# Reshaping a nanobody against TsgA13

A helical glutamate, ringed by hydrogen bonds from the starting nanobody, is the most distinctive residue of this site on TsgA13, a putative ABC transporter glucose-binding protein from Haloferax volcanii. All structures and binding effects described here come from prediction, not experiment.

Target sequence: TGGDTGDTDDTEASETTASEGTTSGTTTGDVETTDGGGPSEGETVNAAWVYISEIGDLGWSWAHDQARQAVDEQYDWLETEYTEAVAPSDSERVFEQYAQGDVDVIFGTTFGYQDPMYAVAEDYPDTVFEHATGYRTRENMGRYMGRIYEPRYLAGQATGMVTENNTIGYVAAFPIPEVVRSINAMALGARSVNPEATFKVRWVNAWFDPPTAREAANALIDEGCDVIAQEQDSPAAVRAASDAGVWTSGYNAPMGQFGGENYLISPIWDWTEFYGPTLESLHEGSWEADAFWGGMETGVPMLDEWGPNVSQEVKDQVAATEEQILNDELDVWAGSAFEGESDEFLFQEMSSFVEGVEGEVPS

Starting nanobody: EVQLVESGGGLVQPGGSLRLSCAASGFTFRSYHMYWVRQAPGKGLEWVSEISTGGSLTKYPDSVKGRFTISRDNAKNTLYLQMNSLRPEDTAVYYCARGSTYYKWGSGTFDYRGQGTLVTVSS

In silico complex, binder last:
């Protein structure tokens, strides 16, 4: 369960603190741990987040920072800080600055931080590192990502059911496995309920570029797409679709206010479900480097609220499929070229489109 | 339709324990943070606990902190409240409630509640 460990054992914490705890009723002379001689509980954990973009943009960095704020409020033993708008080329310096200071754990939140963080982790073995979206680890460096392709598949079903032109536009970031995986899952979802559905993709070649994302969305609409999905760190494509009266699905954050009457639903992130347990494990001294790859069952990847004009038929179809995903009864990749591929392949190597996505992934 | 069905209430002596359950249906349970709230005789509703969608975050008011534990099982669409060290002032009807804000932690509001289960703490 959540919260201070205790969740089971009640205890602890403190409430508080030290455990919770505990701890101090104790008067001054009692600095010793209470049971068993293990690591002292109740030590402050100093945690830092390094973000690729500004936290106010309702995108990827925003979603991570919402979780930072939530854990900061939740745990009295936790001190948090962050540095935003850190380009990958500057990130090694930022990681080193944190590792040289009082920081116990550093979260690097974008793919381009992988090699800089990997290098710094070697030089600072007493500091913990966690890297979102990457594939490299060390004894003191874990990695984490969510299977966003699961809610992408579900949002895809919704797009397939509402399209009248059978043509869905996708405003994409970069042609890397992460993005290709999302496009493919959305297409498979749409085609699971509408075999006629096709996807047209436009690459922005940036995670955050609202003018270019809007232009891409409008171009897709001009090409006949009557549903616009996107993978960007802003709501710009959703706004463009809404302005044009076209169905739209966003990403990262709830976007109903931007999609208005044409809003469908969005895959979004709740990183509290990863950061909470991870920070608790650090506080308890049980943290180990791992490769977190959580699906909808973890609560990390999820769907936001349905738009106001989405039919009950669409909602019922998506709910039924979601239940199958949660019960391990649905393989998103079944029947596709990627059926049977390992998690490692899906994470690192997917570089081609499934049937129904027009064109080829740029090389 | 949204349904929340509480169970597990009863009569218990001070210092005792009870475990409440809430079976949820008619909505995507795992996508909502959930509450336990209670209403003592002649009083308004009081929140008792809140749990995040995946269960990693919980909140309690000072009156129950350390004695009550909220938990959830998303595979079974069930919310729980473990109540220990019960006191006469815990006597109330306990309601399971769904958060009204889809994913925002800490909003403090809810839109549906069940029929409730009565907990009486008396010697």

Numbering is sequential along each chain, not by an antibody scheme. The glutamate is target Glu273, held by Ser52, Thr53, Gly54 and Ser56 of the binder's CDR2 loop. In CDR1, Arg30 forms a salt bridge with target Glu322, while CDR3 rests Tyr102, Tyr103 and Trp105 on the target surface.

## Tyrosine 102 to arginine, lysine 104 to glutamine

This CDR3 pair ranks far worse than the starting design. Tyr102 originally hydrogen-bonds to the backbone of target Leu303 and Asp304, whereas Lys104 has no steady partner. Arginine might seem suited to this acidic patch, but the variant cannot be placed reliably, so its contacts are unknown.

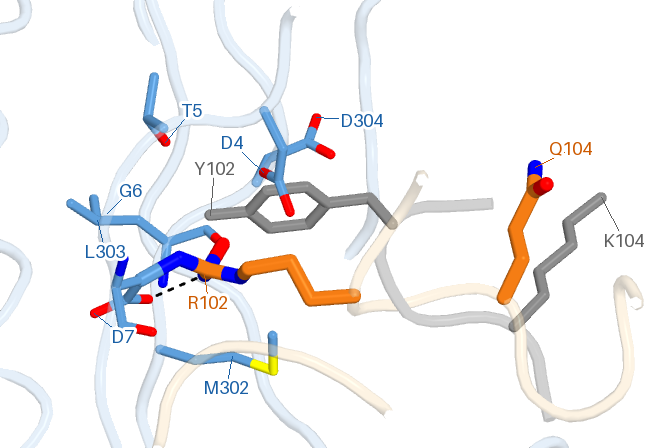
Replacements at 102 and 104 near target Met302, Leu303 and Asp304, with old side chains gray, new ones orange and target residues blue. These views use one predicted model apiece and draw its polar contacts as dashes; the text follows the consensus of the predictions, so the two can differ.

## Histidine 33 to tryptophan

This CDR1 replacement brings a large predicted loss. His33 makes no lasting target contact, and the variant has no dependable pose. Perhaps the bulky indole disturbs the neighboring loops.

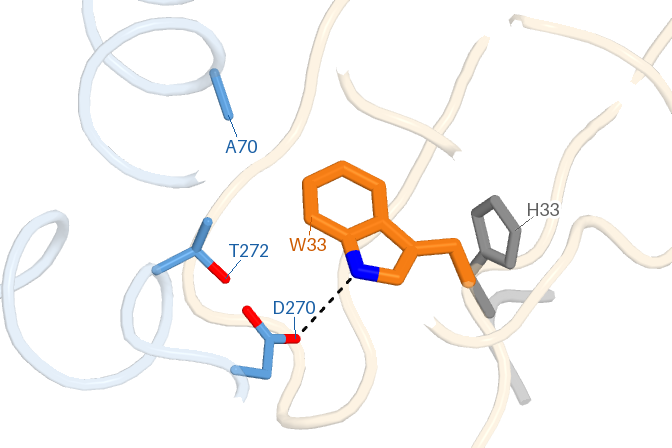
Histidine 33 to tryptophan, with target Ala70, Asp270 and Thr272.

## Glycine 54 to asparagine, glycine 55 to leucine, threonine 58 to tyrosine, tryptophan 105 to asparagine

The modelled interface deteriorates sharply. In the starting design, the backbones of Gly54 and Thr58 bond to target Glu273 and Gln74, Gly55 grazes Glu273, and Trp105 covers target Ala70. No convincing arrangement survives. Losing flexible CDR2 glycines or a CDR3 aromatic could be responsible, but the effects cannot be separated.

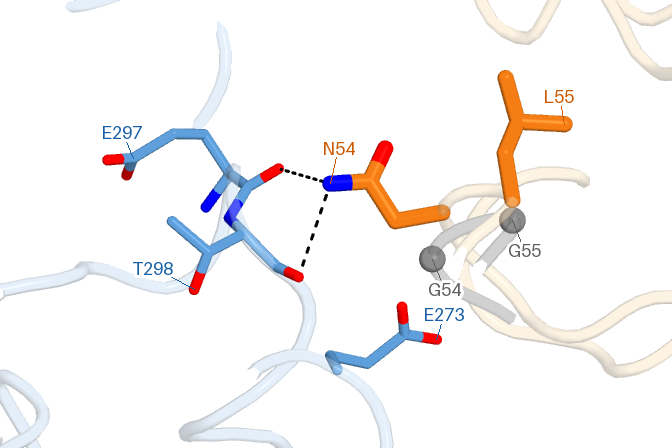
Glycine 54 to asparagine and glycine 55 to leucine, with target Glu273, Glu297 and Thr298.

## Histidine 33 to arginine, proline 61 to alanine, lysine 65 to glutamate, lysine 104 to glutamine, threonine 109 to glutamate

This variant ranks better and becomes the working design. None of these positions, spread over CDR1, the framework and CDR3, steadily touches the target before or after.

The pose shifts, however. Binder Tyr102 leaves target Asp304 and Glu305 to lie against Ile268 and Asp270 and bond to the Trp269 backbone, while binder Tyr103 gives up Ile268. The more hydrophobic setting may suit Tyr102, but no single replacement can take the credit.

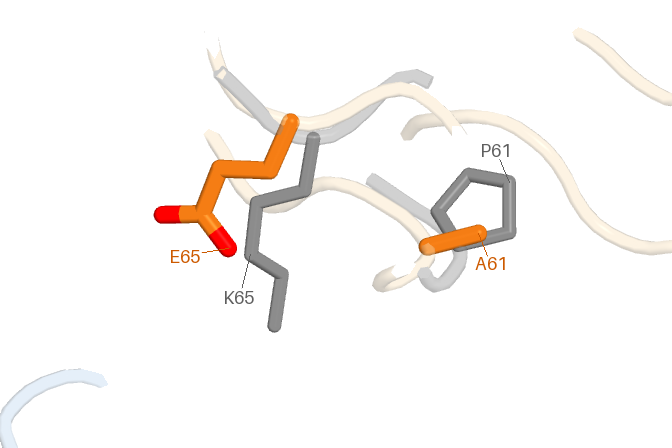
Lysine 65 to glutamate and proline 61 to alanine, with no target residue close enough to draw.

## Serine 31 to threonine, arginine 98 to lysine, tyrosine 102 to tryptophan, glutamate 109 to aspartate

The ranking is essentially unchanged, and the working design stays. Trp102 keeps the tyrosine's packing and adds target Trp62, but loses the bond to Trp269, plausibly an even trade. Position 31 only brushes the target either way, and 98 and 109 have no steady partners.

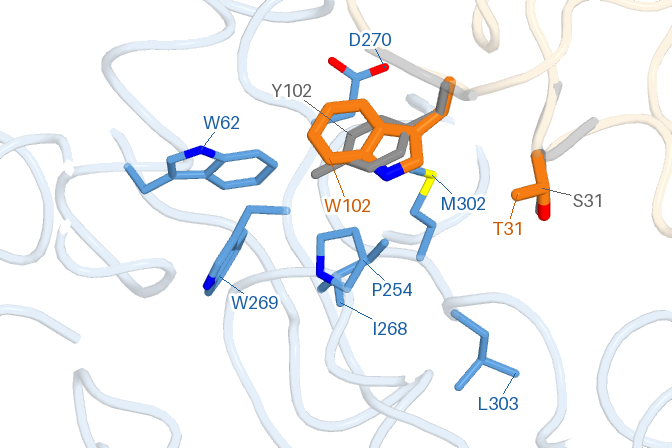
Tyrosine 102 to tryptophan and serine 31 to threonine, with target Trp62, Trp269 and Leu303.

## Arginine 98 to lysine, tyrosine 102 to tryptophan, glutamate 109 to threonine

This CDR3 combination slightly underperforms in silico. In a shifted pose, Trp102 adds target Trp62 and Gln66 while again forfeiting the backbone bond, and binder Leu57 reaches target Gln74. Positions 98 and 109 stay unengaged. Broader packing evidently does not guarantee a better rank.

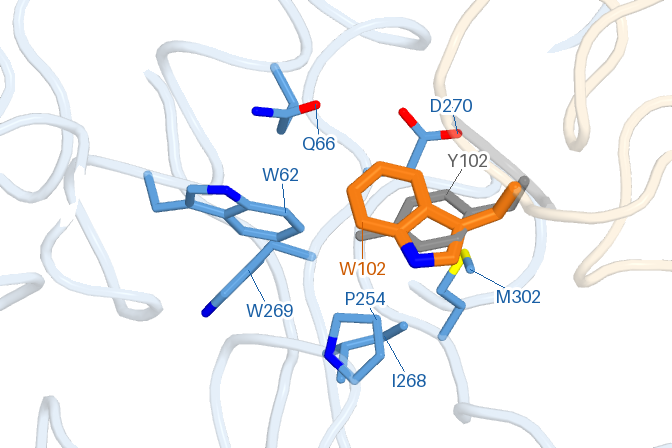
Tyrosine 102 to tryptophan, with target Trp62, Gln66 and Trp269.

## Serine 52 to histidine, glycine 54 to tyrosine, tyrosine 102 to leucine

Together these are computed to be about neutral and are not kept. His52 trades serine's hydrogen bond to target Glu273 for one to Asp270. Tyr54 retains the backbone bond to Glu273 and adds a bond to the target's Met296 backbone. The smaller Leu102 holds only target Asp270 and Met302, so gains in CDR2 may offset losses in CDR3 as the pose adjusts.

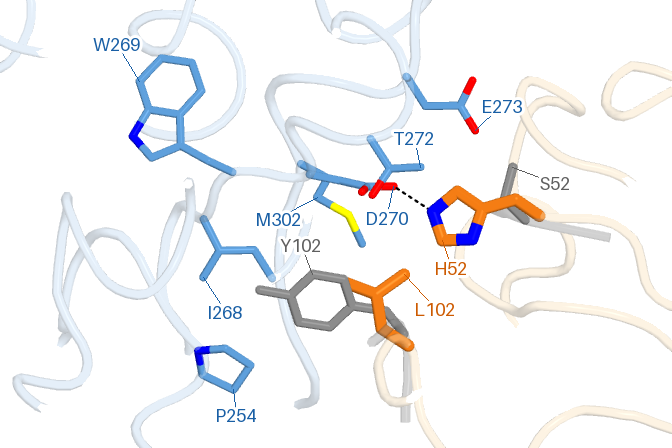
Tyrosine 102 to leucine and serine 52 to histidine, with target Asp270, Glu273 and Met302.

## Serine 107 to glutamate, glutamate 109 to threonine

A large predicted loss follows. Neither CDR3 residue has a steady contact beforehand, and the variant's placement is too uncertain to interpret. A carboxylate at 107 might be repelled by this acidic target, but that is conjecture.

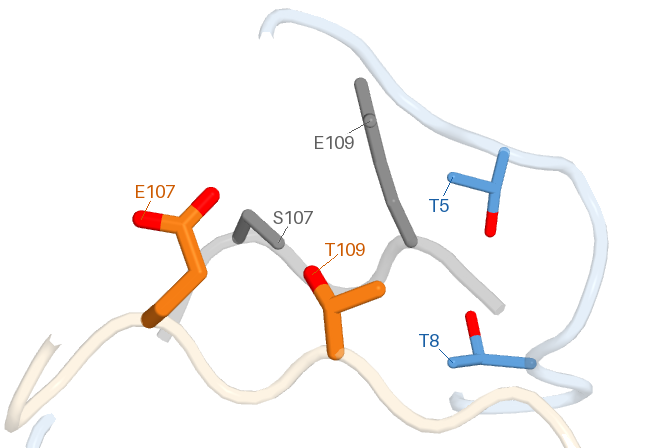
Serine 107 to glutamate and glutamate 109 to threonine, with target Thr5 and Thr8.

## Threonine 28 to isoleucine, arginine 98 to lysine

The modelled interface improves greatly, and both replacements are carried forward. Where Thr28 has no stable partner, Ile28 packs against target Glu305 and Trp306 and bonds to Glu305 through its backbone. Binder Leu57 also gains target Gln74, and binder Tyr102 gains target Trp62. Since Lys98 stays unengaged, a new hydrophobic anchor in CDR1 is the likelier explanation.

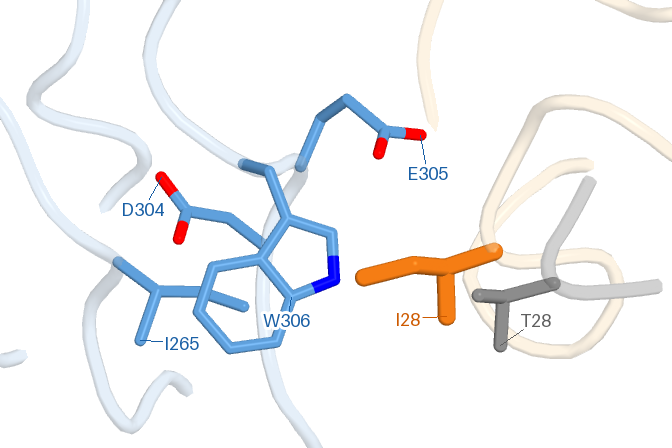
Threonine 28 to isoleucine, with target Ile265, Glu305 and Trp306.

## Glutamate 109 to aspartate

Shortening this CDR3 side chain leaves the ranking about level, so glutamate stays. Neither acid holds on to the target, and length seems to matter little.

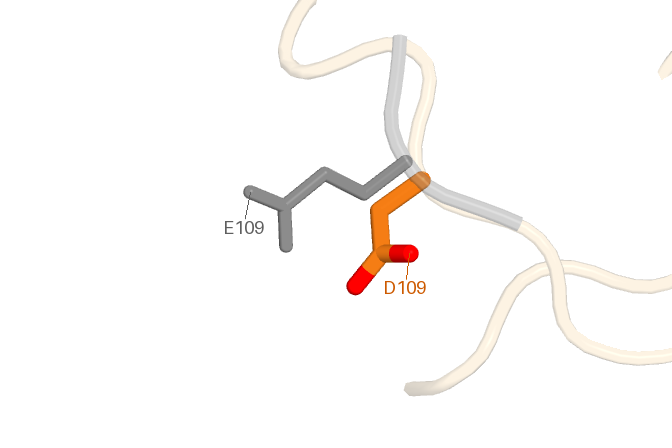
Glutamate 109 to aspartate, with no target residue in drawing range.

## Serine 100 to lysine, tyrosine 102 to tryptophan

This CDR3 pair gives a predicted gain and enters the working design. Trp102 lies against target Trp62, Gln66, Asp270 and Met302, giving up Pro254, Ile268 and the Trp269 bond. Binder Arg30 moves its packing from target Glu322 to Leu326.

Lys100, like the serine, has no steady contact, though its charge may complement the acidic surface. Earlier variants containing Trp102 bring no gain, so the tryptophan alone cannot be credited.

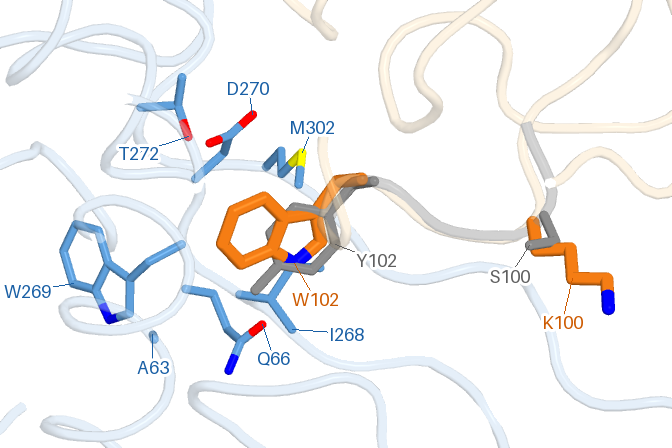
Tyrosine 102 to tryptophan and serine 100 to lysine, with target Gln66, Asp270 and Met302.

## Lysine 100 to serine, threonine 101 to lysine, glutamate 109 to threonine

This set is computed to be strongly unfavorable. None of these CDR3 positions is engaged beforehand; afterwards Ser100 and Lys101 merely skim the target around Glu305. The pose shifts and binder Trp102 loses target Trp62 and Gln66, which may account for the drop.

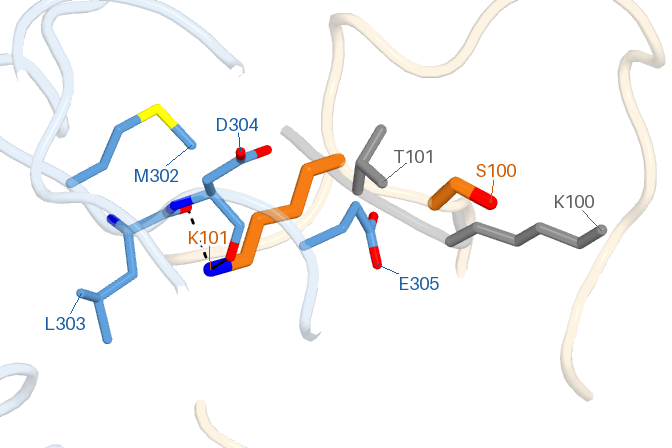
Threonine 101 to lysine and lysine 100 to serine near target Asp304 and Glu305, with the old binder laid onto the new pose.

## Isoleucine 28 to threonine, glutamate 109 to threonine

Restoring both threonines ranks far worse. Thr28 loses the packing and backbone bond at target Glu305 and Trp306 and only grazes Glu322, which binder Arg30 leans on again as the pose moves. Position 109 remains unengaged, pointing to the lost CDR1 anchor.

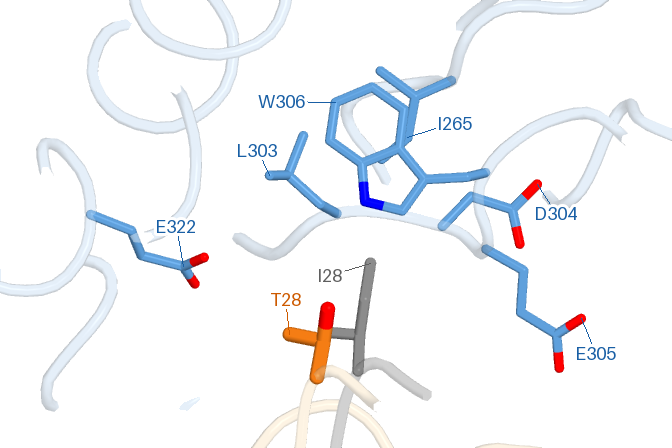
Isoleucine 28 to threonine, with target Glu305, Trp306 and Glu322.

## Glutamate 109 to threonine

Alone, this replacement gives a slight predicted loss. The pose shifts and the previously free position brushes target Thr11, which explains little. So small a penalty suggests that the large losses in variants bringing back Thr109 owe more to the accompanying replacements, including that of Ile28.

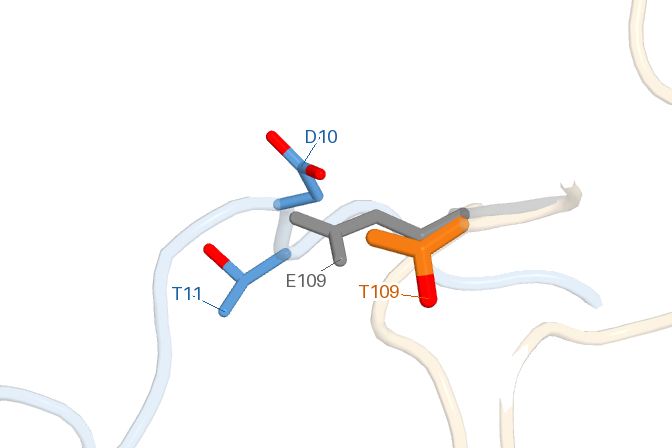
Glutamate 109 to threonine near target Asp10 and Thr11, with the old binder laid onto the new pose.

## Glycine 99 to serine, glutamate 109 to aspartate, tyrosine 112 to serine

This variant ranks slightly worse and is set aside. None of these CDR3 residues, old or new, steadily meets the target, and binder Trp102 even gains target Ile268. The contacts do not explain the decline.

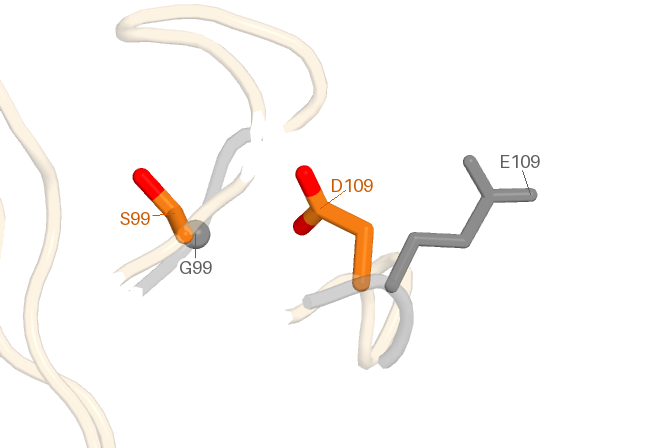
Glycine 99 to serine and glutamate 109 to aspartate, with no target residue near enough to show.

## What the predictions favor

The best design is the one formed by serine 100 to lysine with tyrosine 102 to tryptophan. It also carries Ile28, Arg33, Ala61, Glu65, Lys98, Gln104 and Glu109, ranks far better than the start, and has a confidently predicted interface.

Final nanobody: EVQLVESGGGLVQPGGSLRLSCAASGFIFRSYRMYWVRQAPGKGLEWVSEISTGGSLTKYADSVEGRFTISRDNAKNTLYLQMNSLRPEDTAVYYCAKGKTWYQWGSGEFDYRGQGTLVTVSS

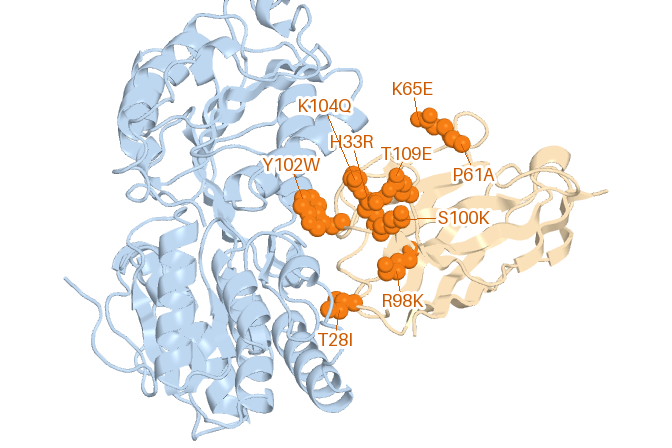
The final complex, with the target pale blue, the binder pale orange and side chains that differ from the start as orange spheres.

The predictions favor a polar CDR2 cradle for target Glu273, built from backbone groups and the small hydroxyl side chains of Ser52, Thr53 and Ser56, although larger residues at 52 and 54 are tolerated in one combination. Alongside it, binder Leu57 packs against target Gln74 and Tyr75, and binder Lys59 pairs with target Glu73.

In CDR1 they favor hydrophobic Ile28 against target Glu305 and Trp306, with Tyr32 bonding to Glu305 and Arg30 to target Glu322. In CDR3 they favor aromatics: Trp102 and Tyr103 on target Trp62 and Gln66, and Trp105 on target Ala70, Glu73 and Gln74. Lysine at 100 accompanies the best result with Trp102, and an acid at 109 is mildly preferred.

They disfavor threonine at 28 and tryptophan at 33. With less certainty, since these come only in combinations, they also argue against arginine at 102, lysine at 101, glutamate at 107, and replacing Gly54, Gly55, Thr58 and Trp105 together.